The target is a DUF3786 domain-containing protein from Paeniclostridium sordellii.

Target sequence: IRFLINGIYKNQTNIYLSYKETAGGYVYYSNFKSRTIKPFINRYKDNCDLLKKHMEKIKAEKLDMGDISYKVSFLNEVYVVFILWYGDEEFEAEGNILFDSNINSYFNAEDLAVIPDIILNNLK

Starting binder sequence: MSPEERREAEAQKRELRRLLRLFQEAHEAGSPEAARYAAEFRRLHADYVRRLGPDASKAVRDLALRLRGMQ

Predicted complex (target, then binder):
Amino acid sequence: IRFLINGIYKNQTNIYLSYKETAGGYVYYSNFKSRTIKPFINRYKDNCDLLKKHMEKIKAEKLDMGDISYKVSFLNEVYVVFILWYGDEEFEAEGNILFDSNINSYFNAEDLAVIPDIILNNLK
Amino acid sequence: MSPEERREAEAQKRELRRLLRLFQEAHEAGSPEAARYAAEFRRLHADYVRRLGPDASKAVRDLALRLRGMQ
Repeated sequence: IRFLINGIYKNQTNIYLSYKETAGGYVYYSNFKSRTIKPFINRYKDNCDLLKKHMEKIKAEKLDMGDISYKVSFLNEVYVVFILWYGDEEFEAEGNILFDSNINSYFNAEDLAVIPDIILNNLK
Repeated sequence: MSPEERREAEAQKRELRRLLRLFQEAHEAGSPEAARYAAEFRRLHADYVRRLGPDASKAVRDLALRLRGMQ
């Protein structure tokens, strides 16, 4: 069973899915946005240095997506990407939260929605 | 790449950005025009990628990713 974890422990693909693209995710996407994506944008859109500080503290991997982005490992099973675009004259600030396509089959859509919420609540 | 080809690529990037802004405005307003702007964006983006490749511009990749997140 412990080695089964390593057998389930799939390599990261670095191919990312939106929550809506995950199995069952389209049903809960509105709730996912309101509980995770919107709070993430609101917290960091005017304070990118804070986002950097918080993500470095948990040793998140910096990515080259959007204006600033980080990948966070959750229990070495789910990899969550946080992406922020700063606002400018043309666009309001925006953000997204994505999952590596190696999604652990033990996490259904509701559980997947909880993971970024947990991560965000631990960023302090 | 020739100067003219570079100018065309920059013009396409600018148009993709314009379409994304129009989509965002229409989408927030609940307008059916949002679907048209998204379709036009995808068409132009596909043409850009076909001509120059999917990784030719970080800016173009990011615009496409941003549209995907808004929908």

All structures and outcomes here were computed by a structure prediction model, and none was tested by experiment.

## Round 1: Q24M + R66Y

In the starting binder, Gln24 grazed target Phe91 and Glu92, while Arg66 lay against target Trp85, Phe91 and Glu94 and hydrogen-bonded to the Glu92 backbone. With Q24M + R66Y, the design was less likely to bind, by the model, and could not be placed reliably. Tyrosine probably could not reproduce arginine's reach and bonding, though neither mutation was tested alone.

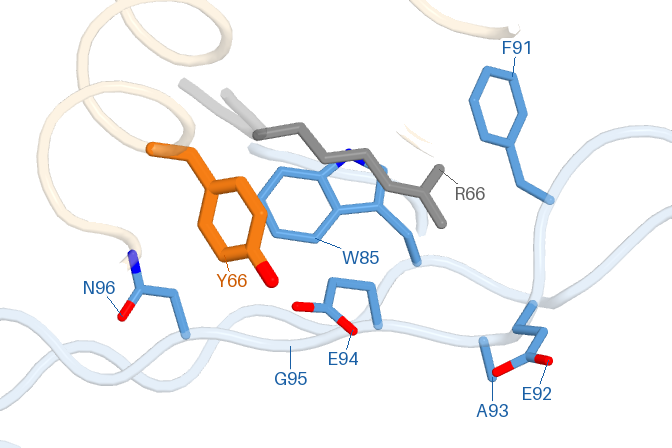
R66Y overlaid on the earlier pose, with the old side chain gray, the new one orange, and target residues including Trp85, Phe91 and Glu94 blue. Only one of the repeated predictions is pictured each time, with dashes for its possible hydrogen bonds; some don't hold up in repeat predictions, and the text doesn't count them.

## Round 2: L20M + Q24F + L65V

Binder Leu20 rested on target Phe91, which Gln24 also brushed, and binder Leu65 met target Met65, Ile83 and Trp85. The predicted effect of replacing all three was negative. No dependable complex emerged to show which mutation was responsible.

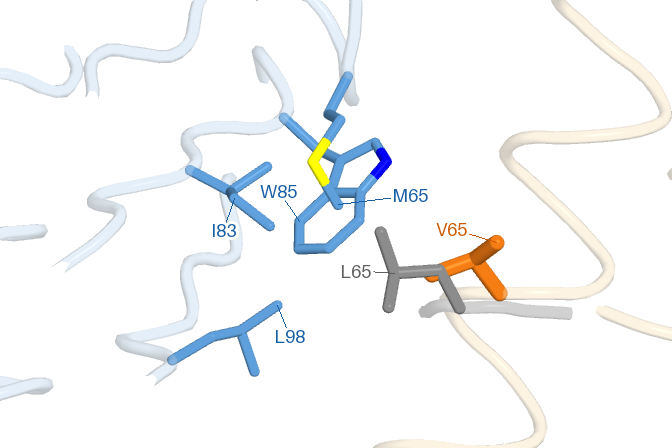
L65V beside target Met65, Ile83, Trp85 and Leu98.

## Round 3: R61Y + L65I

On the binder's third helix, Arg61 just reached target Asp64, and Leu65 covered the hydrophobic patch around target Ile83. The model judged R61Y + L65I less likely to bind than the start. Its placement was uncertain; isoleucine's branching near the backbone may have suited the helix poorly, but Tyr61 could also have contributed.

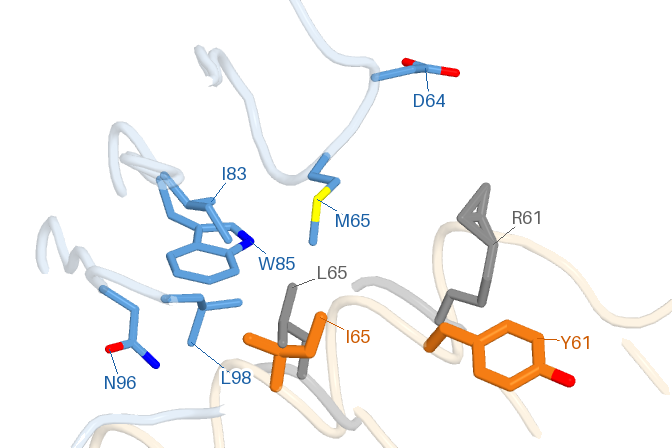
R61Y + L65I with target Asp64, Met65, Ile83 and Trp85.

## Round 4: L20A + D62T + Q71Y

Binder Leu20 contacted target Phe91, while binder Asp62 and Gln71 hydrogen-bonded to the target backbone at Gly66 and Lys20, respectively. Mutating them together had a negative predicted effect. The binding mode was unresolved, perhaps because separate attachment points were disturbed at once.

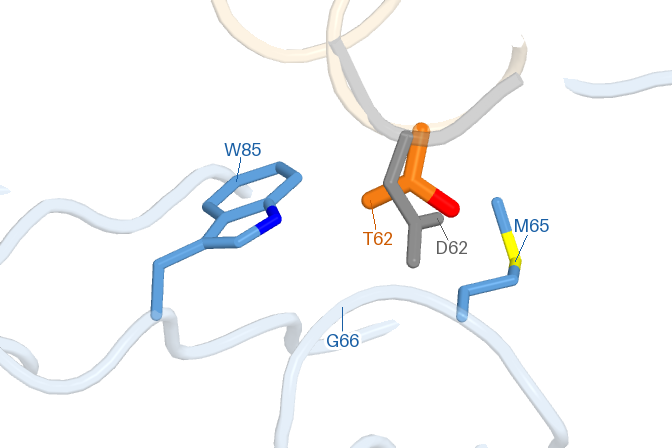
D62T superimposed on the earlier pose, near target Met65, Gly66 and Trp85.

## Round 5: D62E

This mutation lengthened binder Asp62, the partner of the target's Gly66 backbone, by one methylene group. Binding became less likely, by the model, and no trustworthy pose was found. Since the charge was unchanged, the extra length presumably fitted poorly in the starting design.

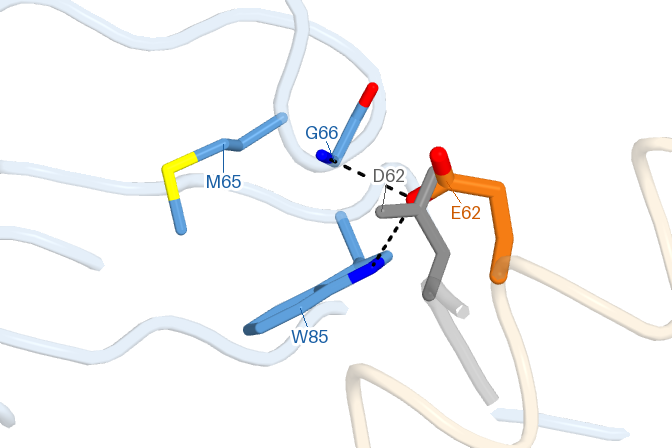
D62E next to target Met65, Gly66 and Trp85.

## Round 6: L65Y

Binder Leu65, nestled against target Met65, Ile83 and Trp85, became tyrosine. The predicted effect was negative, leaving the start as the best design so far. The model could not settle on a complex, possibly because the site lacked room for an aromatic ring.

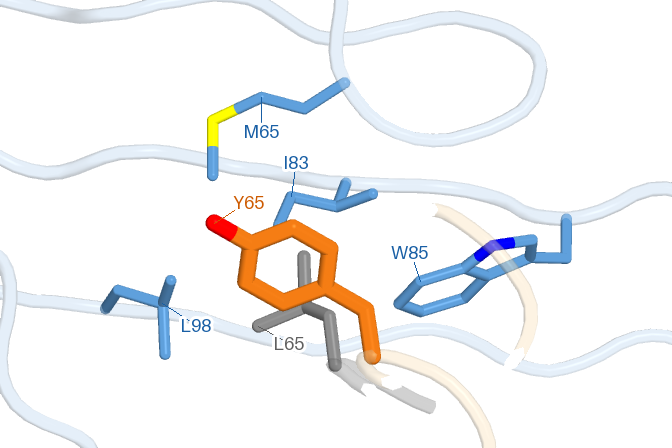
L65Y among target Met65, Ile83, Trp85 and Leu98.

## Round 7: L65G + Q71N

Here binder Leu65 lost the side chain that met the target's hydrophobic patch, and terminal Gln71, whose backbone bonded to target Lys20, was shortened. By the model, the variant was more likely to bind, and it became the best design so far.

Gly65 only skimmed target Trp85, Asn71 made glancing contacts, and the backbone bond from binder Gly69 to target Tyr29 disappeared. However, binder Arg66 gained a hydrogen bond to the target's Tyr86 backbone, and binder Met70 met target Phe91. Removing bulk may have let the helix settle differently, although the credit could not be divided between the mutations.

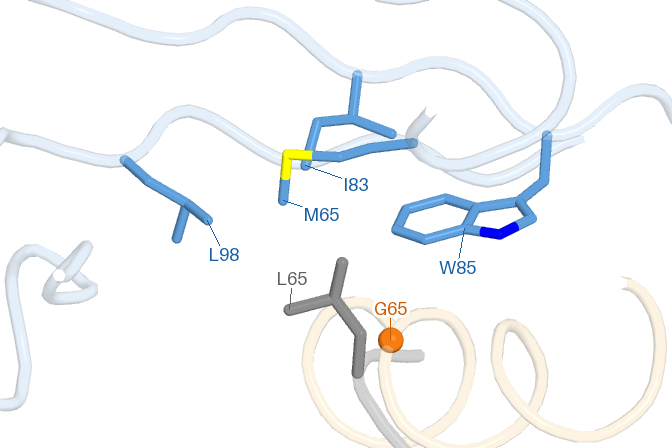
L65G facing target Met65, Ile83, Trp85 and Leu98.

## Round 8: E28N

Glu28, on the binder's first helix, had no consistent contact with the target. E28N had a positive predicted effect and was carried forward.

Asn28 hydrogen-bonded to target Glu92, and binder Gln24 now leaned on target Phe91 and bonded to the Glu90 backbone. A neutral amide probably replaced repulsion between two acids with attraction. This apparently outweighed the costs: binder Arg17 and Lys58 lost salt bridges to target Asp88 and Asp64, binder Met70 left target Phe91, and binder Asp62 approached the like-charged target Asp67.

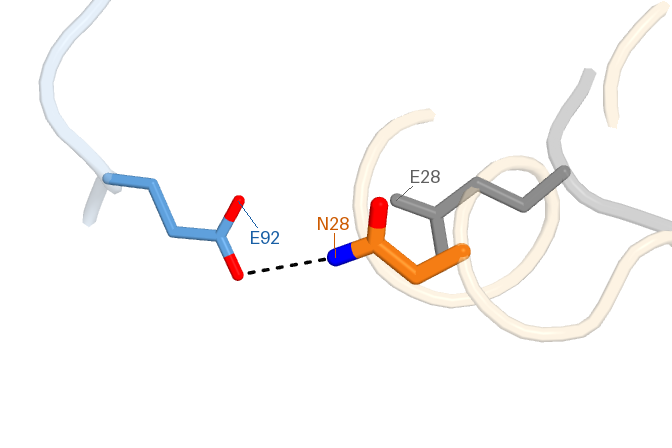
E28N with target Glu92.

## Round 9: D62E + R66Y + G69N

Binder Asp62 and Arg66 both touched target Trp85, and the arginine also engaged target Phe91 and the Tyr86 and Glu92 backbones. Binder Gly69 lightly contacted the target strand from Glu94 to Asn96. The triple mutant was far less likely to bind, by the model, and had no reliable pose. Losing the arginine's network was one plausible cause.

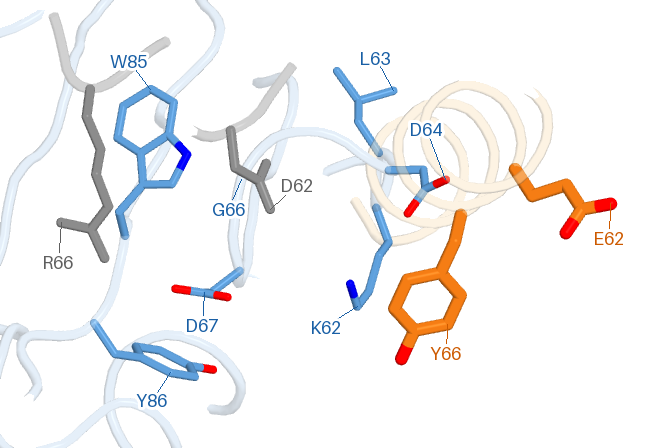
D62E + R66Y overlaid on the earlier pose, near target Gly66, Asp67, Trp85 and Tyr86.

## Round 10: R21H + D62V + N71Q

Binder Arg21 lay across target Glu90 and Phe91, forming a salt bridge with the former. Binder Asp62 touched target Trp85, and the backbone of binder Asn71 bonded to target Lys20. The predicted effect was strongly negative. The complex was too uncertain to interpret, though the shorter, mostly neutral histidine would be unlikely to keep the salt bridge.

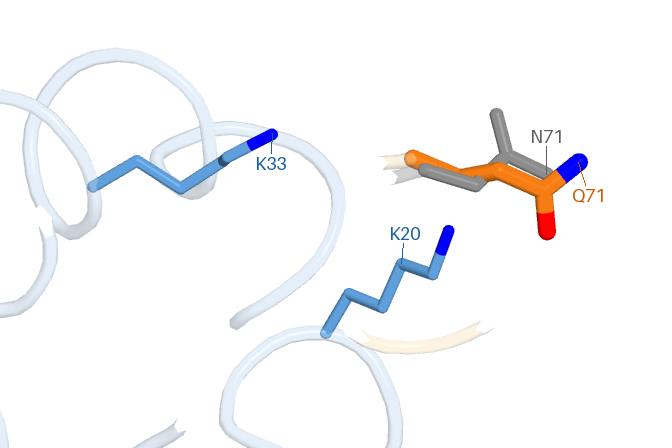
N71Q superimposed on the earlier pose, beside target Lys20 and Lys33.

## Round 11: L20F + N28R

These mutations enlarged binder Leu20, against target Phe91, and binder Asn28, bonded to target Glu92. The model rated the variant less likely to bind than the best design so far. Yet Phe20 still met target Phe91, and Arg28 formed a salt bridge with target Glu92, so the contacts did not explain the decline.

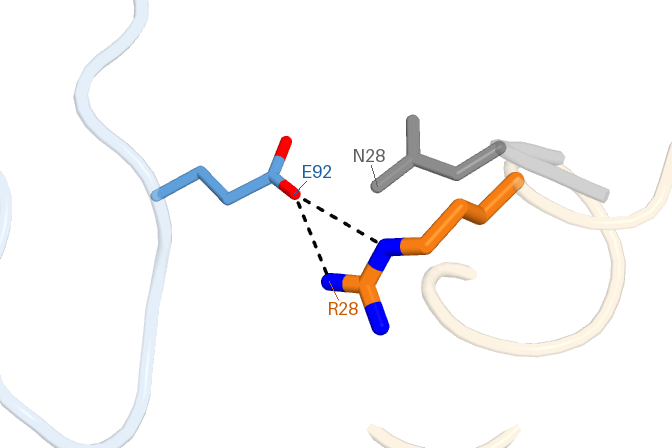
N28R with target Glu92.

## Round 12: L20N + R66Y

Binder Leu20 and Arg66 both pressed on target Phe91, with the arginine also bonding to the surrounding loop's backbone. Replacing them made binding far less likely, by the model. No credible pose remained, perhaps because asparagine offered little hydrophobic surface and tyrosine could not supply the same hydrogen bonds.

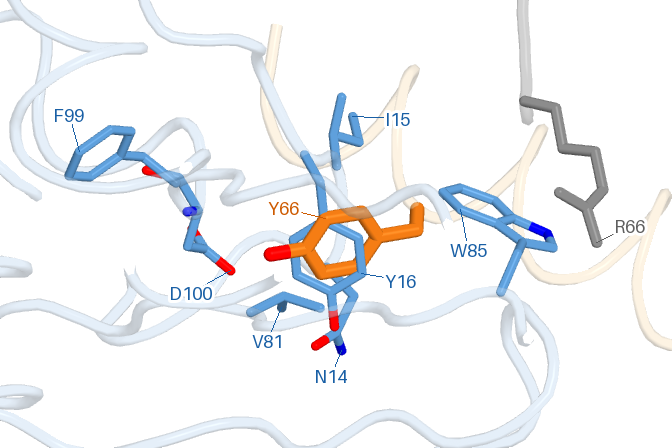
R66Y overlaid on the earlier pose, with target residues including Tyr16, Trp85 and Phe99.

## Round 13: G69A

A methyl group was added to binder Gly69, which had only brushed target Lys33, Glu94, Gly95 and Asn96. The predicted effect was about neutral, and the mutation was not kept.

Ala69 fitted against target Trp85, Glu94 and Asn96. Binder Arg17 and Met70 regained target Asp88 and Phe91, while binder Asp62 lost both its closeness to target Asp67 and its contact with Trp85. The gains and losses may have cancelled.

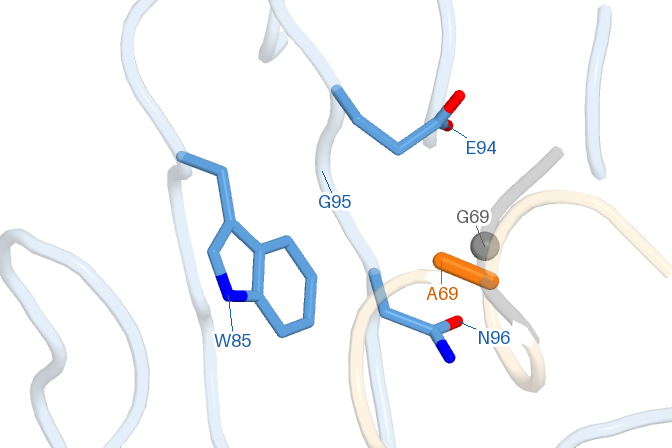
G69A beside target Trp85, Glu94, Gly95 and Asn96.

## Round 14: R17Y + L20E + G65D

Binder Arg17 formed a salt bridge with target Glu90 and shared target Phe91 with binder Leu20, while binder Gly65 grazed target Trp85. The three mutations had a strongly negative predicted effect, and the binder's position became uncertain. Removing a positive charge and adding acids probably clashed with this acidic and aromatic surface.

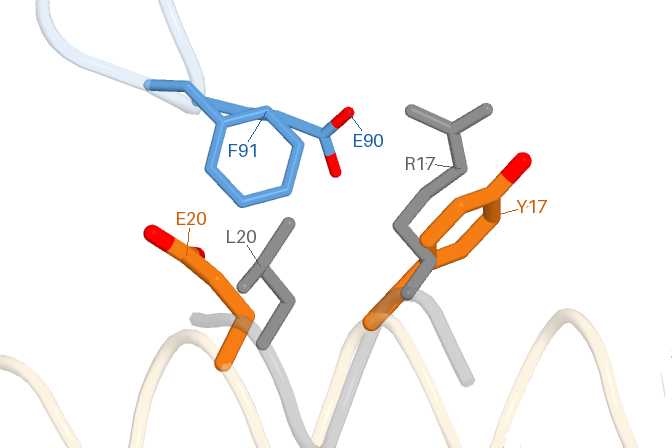
R17Y + L20E superimposed on the earlier pose, near target Glu90 and Phe91.

## Round 15: S31D + D62E + G69A

Ser31, in a binder loop, had no lasting target contact. Binder Asp62 sat on target Trp85 near Asp67, and binder Gly69 skimmed the target strand around Glu94. By the model, this combination was more likely to bind, and all three mutations were kept.

Glu62 hydrogen-bonded to target Trp85 and the Gly66 backbone, Ala69 met target Trp85, Glu94 and Asn96, and Asp31 found no steady partner. Binder Lys58 regained its salt bridge with target Asp64, and binder Arg61 bonded to that residue's backbone. Alone, D62E had been unfavorable in the starting design and G69A neutral in a later one. Glutamate's reach may therefore have helped only in the altered surroundings, though a contribution from S31D could not be excluded.

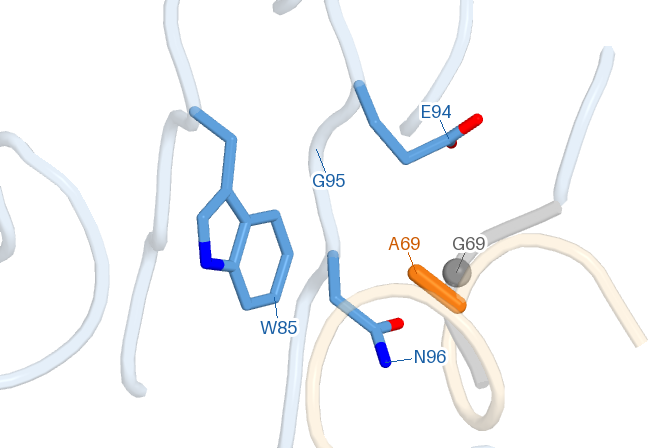
G69A with target Trp85, Glu94, Gly95 and Asn96.

## Round 16: L20M + R68L + N71Y

Binder Arg68 paired with target Glu21, bonded to the Tyr16 backbone and rested on Leu98. Binder Leu20 met target Phe91, and binder Asn71 held target Lys20 through its backbone. The variant was far less likely to bind, by the model.

Met20 kept the contact with target Phe91, but Leu68 and Tyr71 scarcely reached the target, and the first helix lost contacts with target Glu90. Losing Arg68's polar interactions was a likely contributor, though it was not isolated.

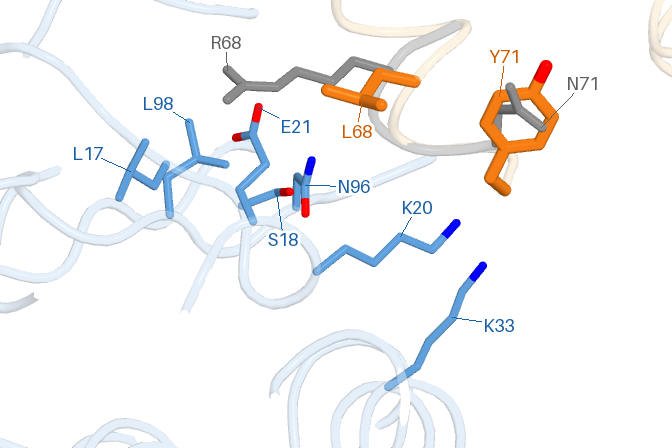
R68L + N71Y near target Lys20, Glu21, Asn96 and Leu98.

## Round 17: K58R + R61Q + L63R

Binder Lys58 and Arg61 both formed salt bridges with target Asp64, and binder Leu63 lay against target Phe91. The predicted effect was strongly negative, with no well-defined complex. Neutralizing position 61 and putting a charge into a hydrophobic contact could each have contributed.

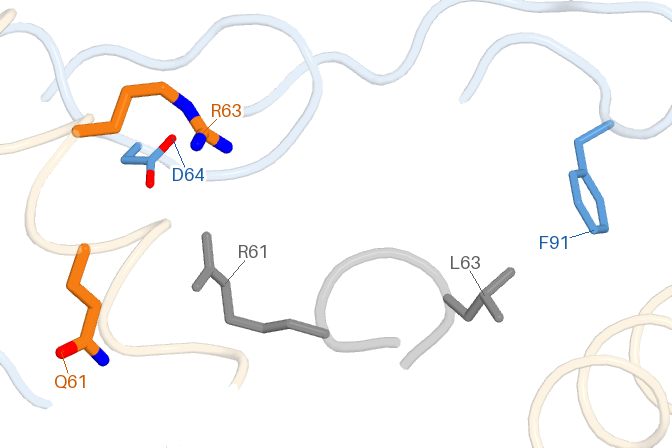
R61Q + L63R overlaid on the earlier pose, with target Asp64 and Phe91.

## The resulting design

The best design overall came from round 15 and carried E28N + S31D + D62E + L65G + G69A + Q71N. By the model, it was far more likely to bind than the start, and its interface was predicted with confidence.

Final binder sequence: MSPEERREAEAQKRELRRLLRLFQEAHNAGDPEAARYAAEFRRLHADYVRRLGPDASKAVRELAGRLRAMN

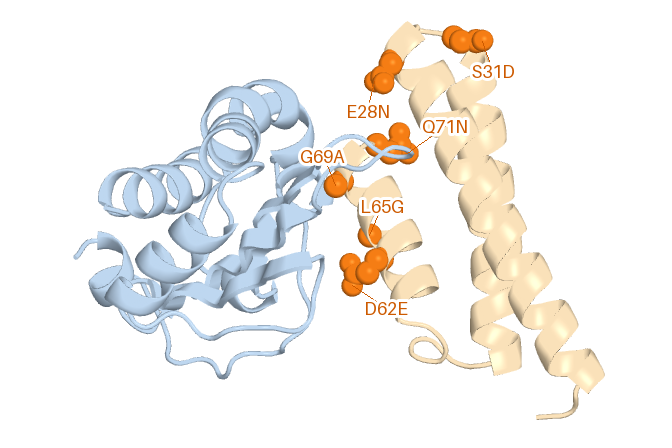
The final complex, with the target pale blue, the binder pale orange and side chains that differ from the start as orange spheres.

The predictions favored a binder that surrounded target Phe91 and complemented the acids beside it. Binder Leu20 and Leu63 supplied hydrophobic surface, Arg17 and Arg21 paired with target Glu90, and the amides Gln24 and Asn28 hydrogen-bonded to the same loop. Of the retained mutations, only E28N showed a predicted benefit on its own.

Along the third helix, the model favored positive side chains at 58 and 61 for target Asp64, Arg66 for target Trp85 and the neighboring backbone, and Arg68 for target Glu21. It preferred small residues at binder positions 65 and 69, and glutamate at 62 only in a design that had them.

The predictions argued against replacing the interface arginines or putting polar residues in place of the leucines around target Phe91, although that evidence came from combined mutations. They also disfavored tyrosine at binder position 65 and glutamate at 28, opposite target Glu92.